Student: Which surface of the target, a bacterial MoaD/ThiS family protein, does this nanobody cover? Here are the two chains.

Target: MHIVVRLHGSFRVGRFREELRPYPEGTTAAQVVLDLDIPLNQPDIVIVNDERATLDRVLRDGDLLALFPLVAGG

Starting nanobody: QVQLQESGGGLVQAGGSLRLSCAVSGITLSNYYWYWYRQAPGKQRELVAIILSDGDTLYADSAKGRFTISRDNTKNTVYLQMDNLKPEDTAVYYCNARRGLSDYWGQGTQVTVSS

The predicted pose of the binder on its target:
Amino acid sequence: MHIVVRLHGSFRVGRFREELRPYPEGTTAAQVVLDLDIPLNQPDIVIVNDERATLDRVLRDGDLLALFPLVAGG
Amino acid sequence: QVQLQESGGGLVQAGGSLRLSCAVSGITLSNYYWYWYRQAPGKQRELVAIILSDGDTLYADSAKGRFTISRDNTKNTVYLQMDNLKPEDTAVYYCNARRGLSDYWGQGTQVTVSS
Repeated sequence: MHIVVRLHGSFRVGRFREELRPYPEGTTAAQVVLDLDIPLNQPDIVIVNDERATLDRVLRDGDLLALFPLVAGG
Repeated sequence: QVQLQESGGGLVQAGGSLRLSCAVSGITLSNYYWYWYRQAPGKQRELVAIILSDGDTLYADSAKGRFTISRDNTKNTVYLQMDNLKPEDTAVYYCNARRGLSDYWGQGTQVTVSS
């Protein structure tokens, strides 16, 4: 299956902005975060298909996963 | 109620072009992500192209440089322009709409590319 991964802020550094990536069926948002070498405590906001989600979300083929880091001081 | 209806498929020679249409009713195009999928006989359904709600497009490697997804909000229609067609593009093509957990599919249109 393939997932659209969209990265924001510091997550883009050394990575990408937006990419269609292959993953096994049943892959969770957490597993994608780990595949990207992002510690699980760094994503502050997790969005799947324009709706707020959690890292335990099981992804479907073609889903968009958007990841936002914590922005200190706002 | 939501309806997606594909059209524009048919028989075409290798190197030719087709434009698929997905006529949409019951939802607003710009609120959804739009997909084209295809399924060849004996194979799993595969992603071809995506147009996101913000207008960004993404393509599977097999489609890059040959296919273009677009939408026309005034006609409530999503398109797939397919150029430089190859026999391996032969499949039933489906349009798909997503928002969150919502998932709508058309019935498909057959594309057959002869050598």

Tutor: It covers a patch of strands and loops. The target's strands offer hydrophobic Val4, Leu20 and Leu64 alongside charged Arg6 and Glu18. Its loops supply Asn49 to Glu51, Arg57, and the stretch from Arg60 to Asp63. Nanobody residues are numbered sequentially, without an antibody numbering scheme. Every structure and binding effect we discuss comes from computation, and none is a laboratory measurement.

Student: What does Leu101Arg do in the binder's CDR3?

Tutor: It ranks about the same, so the starting design remains the incumbent, our best so far. Leu101 only grazes the target's Glu51, Arg57 and Arg60. Arginine puts a positive charge near Arg57, apparently at little cost on this edge of the interface.

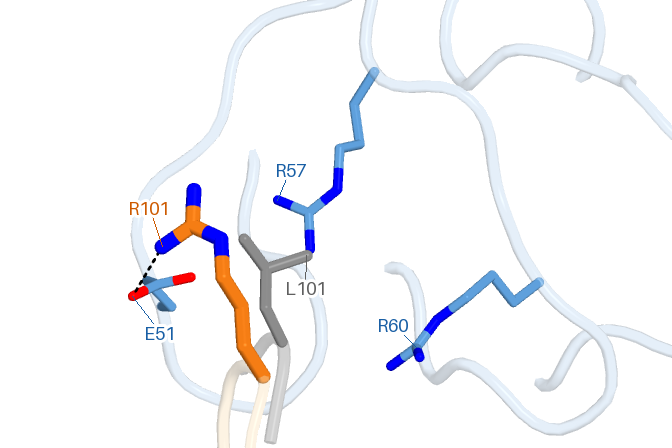
Leu101Arg near Glu51, Arg57 and Arg60, with the old side chain gray, the new one orange and target residues blue. These views use one predicted model apiece and draw its polar contacts as dashes; only those that persist from model to model count as bonds in the text.

Student: What about Tyr33Asp in CDR1 with Arg98Pro in CDR3?

Tutor: Computed binding goes down sharply, and no reliable pose emerges. Tyr33 rests against the target's Asn49, Asp50 and Leu64 and hydrogen-bonds to Asp50. Arg98 bonds to the target's Asp61 backbone and forms a salt bridge with Asp63. Aspartate could repel Asp50, while proline can supply neither of those arginine bonds, so either swap might be responsible.

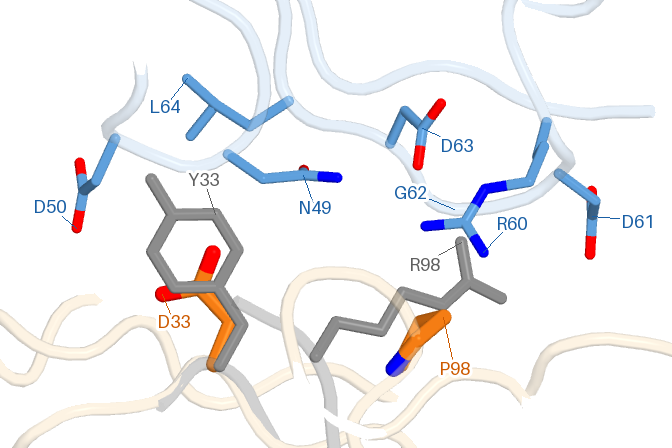
Tyr33Asp and Arg98Pro laid onto the earlier pose, beside Asn49, Asp50 and Arg60 to Leu64.

Student: And Arg98Leu with Asp103Ala, both in CDR3?

Tutor: That variant ranks far worse, with its placement uncertain. In the incumbent, Arg98 pairs with the target's Asp63 and Asp103 with its Arg60. Nonpolar side chains can maintain neither salt bridge, which suggests that charge pairing matters here, though we cannot tell which pair matters more.

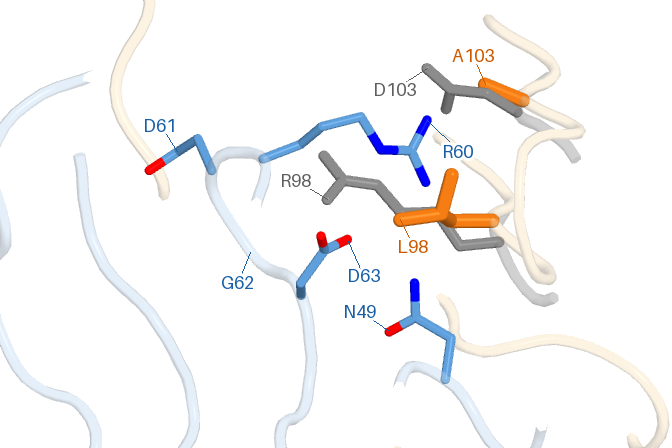
Arg98Leu and Asp103Ala laid onto the earlier pose, near Arg60, Asp61, Gly62 and Asp63.

Student: In CDR2, how does Asp56Lys fare with Leu58Trp?

Tutor: It ranks much lower and has no dependable pose. Asp56 forms a salt bridge with the target's Arg6, while Leu58 lies against Val4, Glu18 and Leu20. Lysine would face Arg6 with a like charge, and tryptophan may be too bulky for that strand surface.

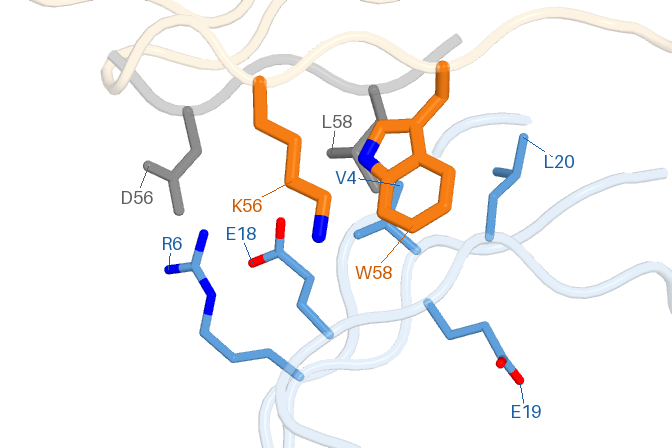
Asp56Lys and Leu58Trp with Val4, Arg6, Glu18 and Leu20.

Student: Suppose the binder takes Tyr35Lys in CDR1 and Leu58Lys.

Tutor: Computed binding goes down, and the model cannot place the binder with confidence. Tyr35 normally covers the target's Gly62 and hydrogen-bonds to its backbone. Both swaps put a charge where an uncharged side chain lies against the target, and burying charge is often costly, but their effects cannot be separated.

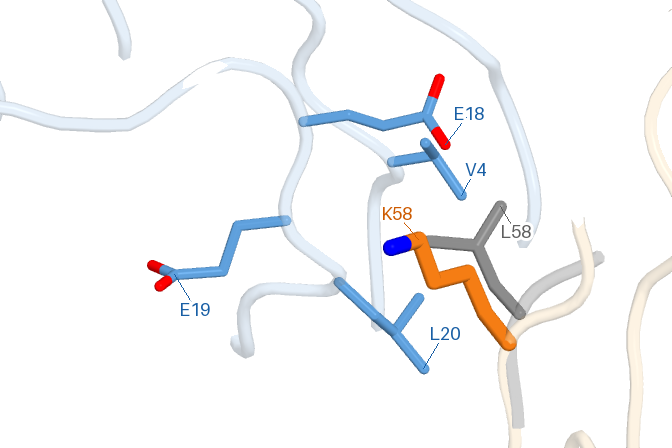
Leu58Lys beside Val4, Glu18, Glu19 and Leu20.

Student: What happens with Asp56Tyr alone?

Tutor: It ranks worse, again without a trustworthy pose. Asp56 sits near the target's Glu18, a like charge, but also pairs with Arg6. Tyrosine removes both the repulsion and the attraction. I infer that the Arg6 bridge is worth more, which also fits the Asp56Lys variant.

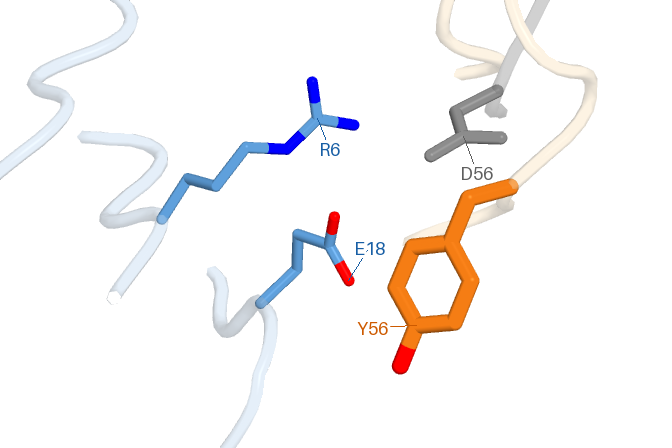
Asp56Tyr beside Arg6 and Glu18.

Student: How about Tyr35Gly with Asp54Thr in CDR2?

Tutor: This pair ranks lower. Gly35 gives up the contact with the target's Gly62, and Thr54 only brushes Arg6, where aspartate forms a salt bridge. The binder's Tyr33 also trades its Asp50 contacts for hydrogen bonds to Asn49 and the Gly62 backbone and packing against Asp63. Those gains apparently fail to cover the losses.

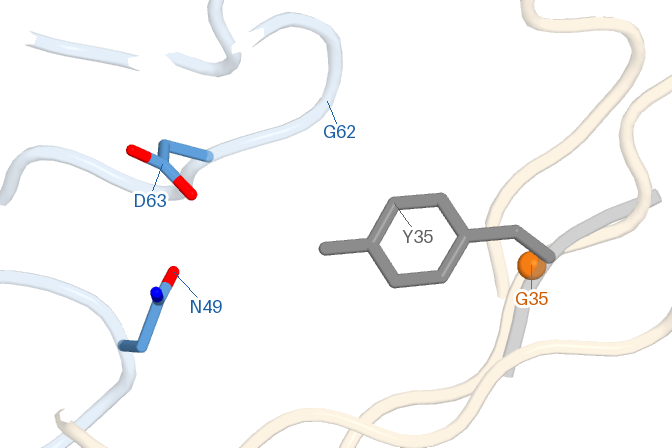
Tyr35Gly with Asn49, Gly62 and Asp63.

Student: And Leu52Met with Tyr59Gln, also in CDR2?

Tutor: Computed binding drops, and the pose is unresolved. Leu52 sits against the target's Leu64, whereas Tyr59 hardly reaches Leu20. Flexible methionine may fit less snugly than leucine, or Tyr59 may help support the binder's own structure. The contacts do not settle it.

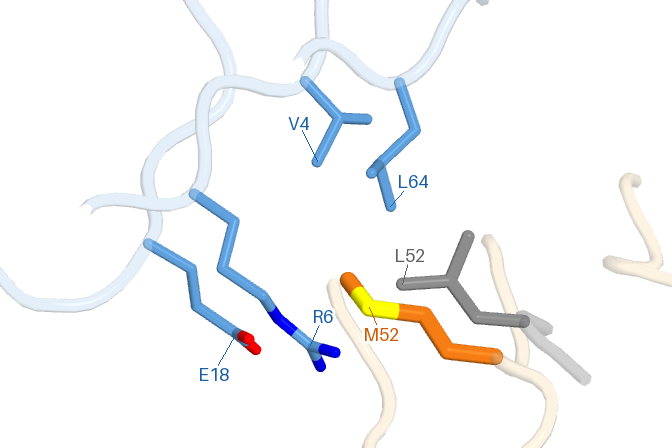
Leu52Met among Val4, Arg6, Glu18 and Leu64.

Student: What does Tyr33Arg do by itself?

Tutor: Computed binding goes up markedly, and this variant becomes the incumbent. Like tyrosine, Arg33 lies against the target's Asn49 and Leu64, but it adds a hydrogen bond to Asn49 and meets Asp50 through a salt bridge. A long hydrogen-bond donor seems to suit this polar loop. Elsewhere, the binder's Leu52 slips off Leu64, and Arg98 moves away from both Gly62 and the like-charged Arg60.

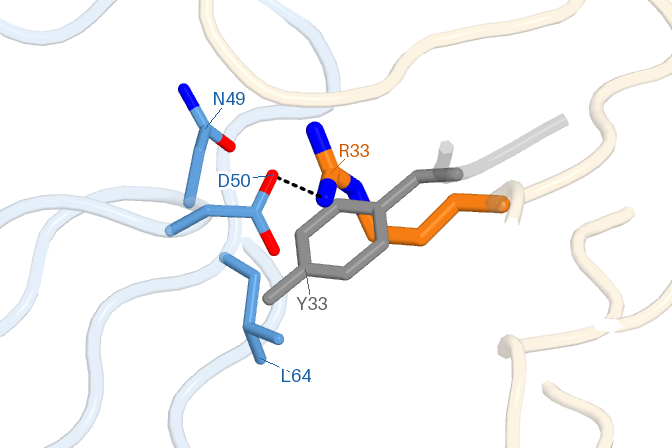
Tyr33Arg with Asn49, Asp50 and Leu64.

Student: With Arg33 in place, what does Leu101Arg do?

Tutor: The ranking is essentially unchanged, and Leu101 stays. Neither side chain holds a lasting contact with the target in this design, so the new charge probably has little to act on.

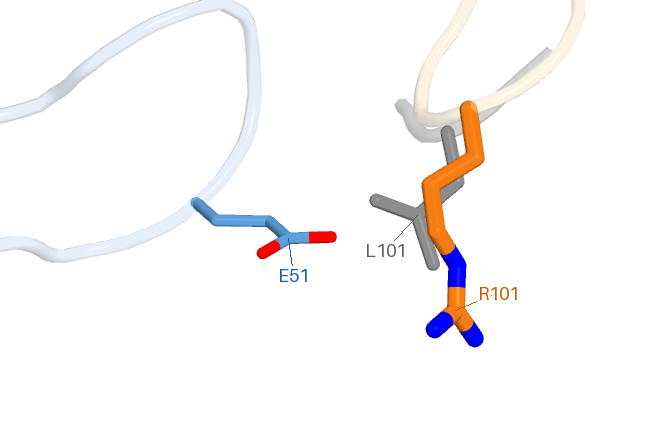
Leu101Arg near Glu51.

Student: And Ser53Thr in CDR2?

Tutor: Computed binding holds about level, so the swap is not kept. The starting design's Ser53 bonds to the target's Asp50, but with Arg33 present, neither serine nor threonine engages the target consistently.

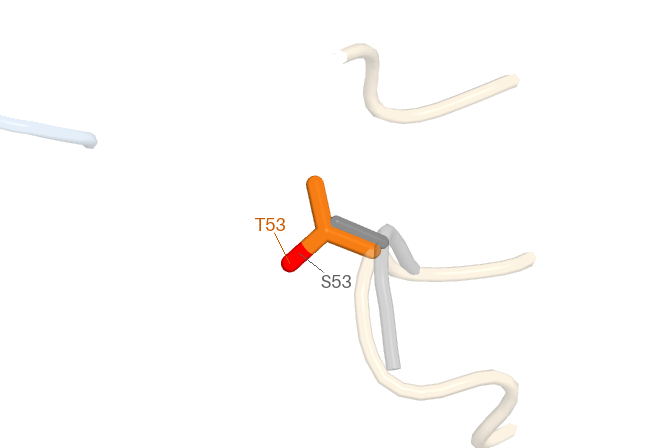
Ser53Thr, with no target residue close enough to draw.

Student: What if Ser53Thr comes with Arg33Gln?

Tutor: The variant ranks better, and both swaps carry forward. Gln33 keeps the hydrogen bond to the target's Asn49 and the packing on Asn49 and Leu64. The salt bridge with Asp50 disappears, but Thr53 now hydrogen-bonds to that residue. The binder's Leu52 returns to Leu64 and its framework Tyr37 bonds to the Asp61 backbone, although Arg98 is again near Arg60.

Since threonine alone makes no clear difference, glutamine seems to matter, perhaps by leaving Asp50 available to Thr53. Position 33 evidently needs no positive charge, and the Asn49 bond is a feature both favored side chains share.

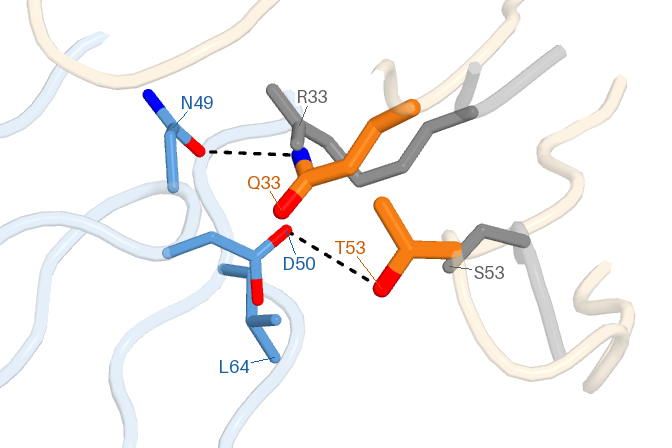
Arg33Gln and Ser53Thr with Asn49, Asp50 and Leu64.

Student: How does Leu101Ala compare with that incumbent?

Tutor: It ranks lower. Leu101 now leans on the target's Arg57, whereas alanine only skims Glu51. The binder's Arg99 also loses its salt bridge with Glu51. A longer side chain may help steady this end of CDR3, which would fit arginine being tolerated earlier.

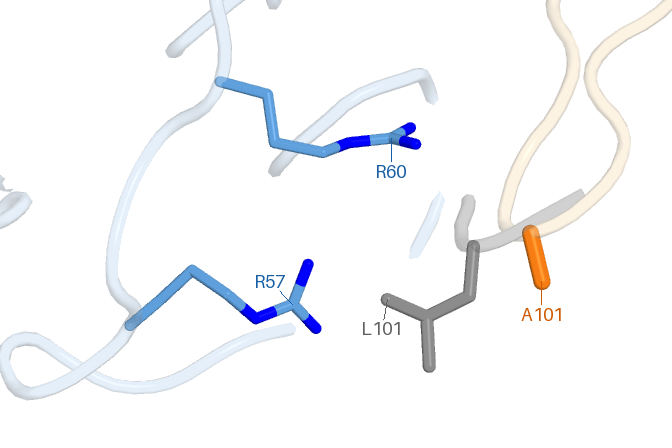
Leu101Ala beside Arg57 and Arg60.

Student: What about Tyr35Leu with Leu58Asn?

Tutor: Computed binding goes up, giving a new incumbent with both swaps. Leu35 still covers the target's Gly62, and although tyrosine's bond to that backbone is gone, Gln33 now makes one while leaving Leu64. The binder's Ile50 also settles against Gly62, and Tyr37 against Asp61. Asn58 retains contact with Val4 and exchanges leucine's broader packing for a hydrogen bond to Glu18.

Neither swap can take the credit alone. Still, compared with the earlier variants, moderately sized, uncharged side chains appear to suit both positions.

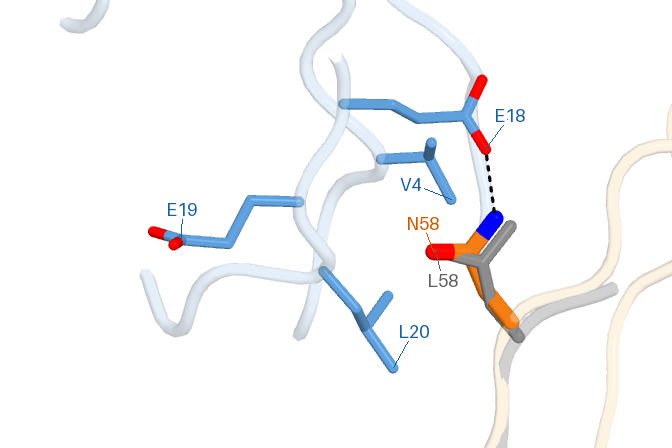
Leu58Asn with Val4, Glu18, Glu19 and Leu20.

Student: How does Ile50Phe in CDR2 do with Gly100Val in CDR3?

Tutor: It ranks far lower, with no convincing pose. Ile50 touches the target's Gly62, and Gly100 uses its backbone to hydrogen-bond with Asn49 and Arg60. Glycine permits a close approach and unusual backbone angles, both of which branched valine could obstruct. Phenylalanine might also crowd Gly62.

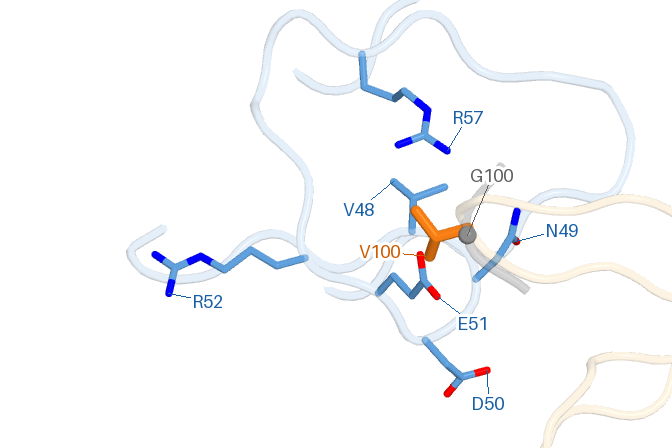
Gly100Val laid onto the earlier pose, near Val48 to Arg52 and Arg57.

Student: And Ile50Asp with Gly100Ala?

Tutor: Computed binding falls steeply, and the binder's position is again uncertain. Aspartate would replace nonpolar packing on Gly62 with a charge near an acidic target loop. Even alanine's methyl group might disturb the backbone bonds at position 100. Both variants change both positions, so the need for glycine remains an inference.

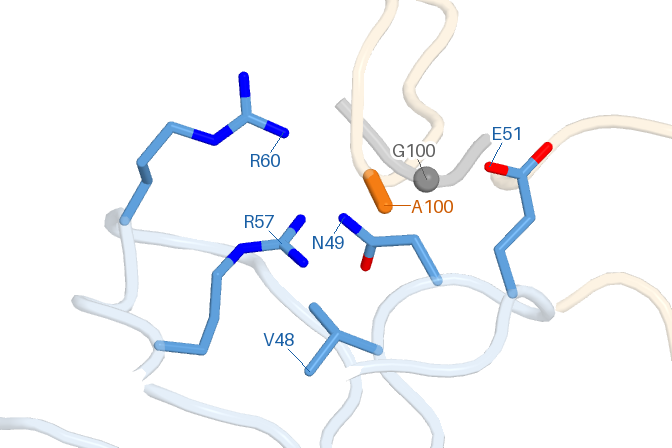
Gly100Ala laid onto the earlier pose, near Asn49, Glu51, Arg57 and Arg60.

Student: What does Leu52Phe do?

Tutor: It ranks far worse. Phe52 keeps leucine's contact with the target's Leu64 and reaches Val4 as well. However, the binder's Tyr37 loses its packing on Asp61, framework Leu47 leaves Leu20, and Ile50 leaves Gly62. The larger ring probably props the surfaces apart, so a local gain costs contacts elsewhere.

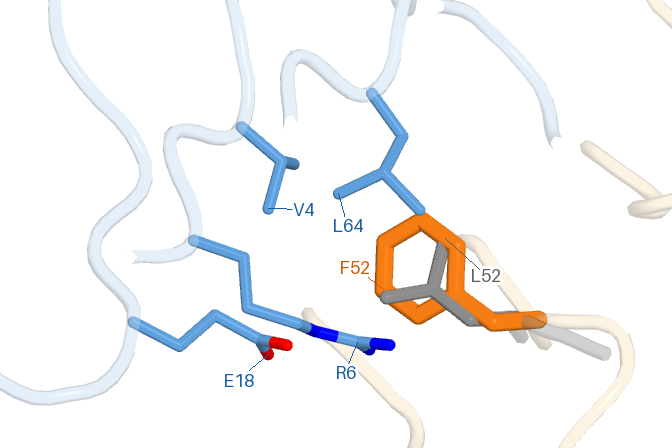
Leu52Phe among Val4, Arg6, Glu18 and Leu64.

Student: Which design comes out best overall?

Tutor: The one carrying Tyr33Gln, Tyr35Leu, Ser53Thr and Leu58Asn. It ranks far better than the start, and its interface is predicted with confidence.

Final nanobody: QVQLQESGGGLVQAGGSLRLSCAVSGITLSNYQWLWYRQAPGKQRELVAIILTDGDTNYADSAKGRFTISRDNTKNTVYLQMDNLKPEDTAVYYCNARRGLSDYWGQGTQVTVSS

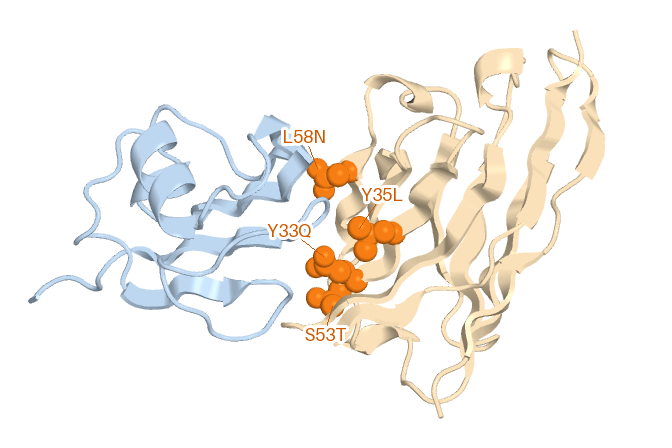
The final complex, with the target pale blue, the binder pale orange and the changed side chains as orange spheres.

Student: So what does this target want from a binder?

Tutor: Along the target's loops, the predictions favor hydrogen-bonding partners: Gln33 for Asn49 and the Gly62 backbone, Thr53 for Asp50, Tyr37 for Asp61, and the Gly100 backbone for Asn49 and Arg60. They also favor matched charges, with the binder's Asp54 and Asp56 facing Arg6, Arg98 facing Asp63, Arg99 facing Glu51, and Asp103 facing Arg60.

For packing, they favor modest side chains: Leu35 and Ile50 over the target's Gly62, Leu47 on Leu20, Leu52 on Leu64, and Asn58 on Val4, where it can also bond to Glu18. Position 101 appears to prefer more length than alanine offers.

The clearest predicted penalties come from an aromatic ring at binder position 52 and from replacing Asp56. Paired swaps also argue, less conclusively, against aspartate at 33, lysine or glycine at 35, lysine or tryptophan at 58, and replacing Ile50, Arg98 or Gly100.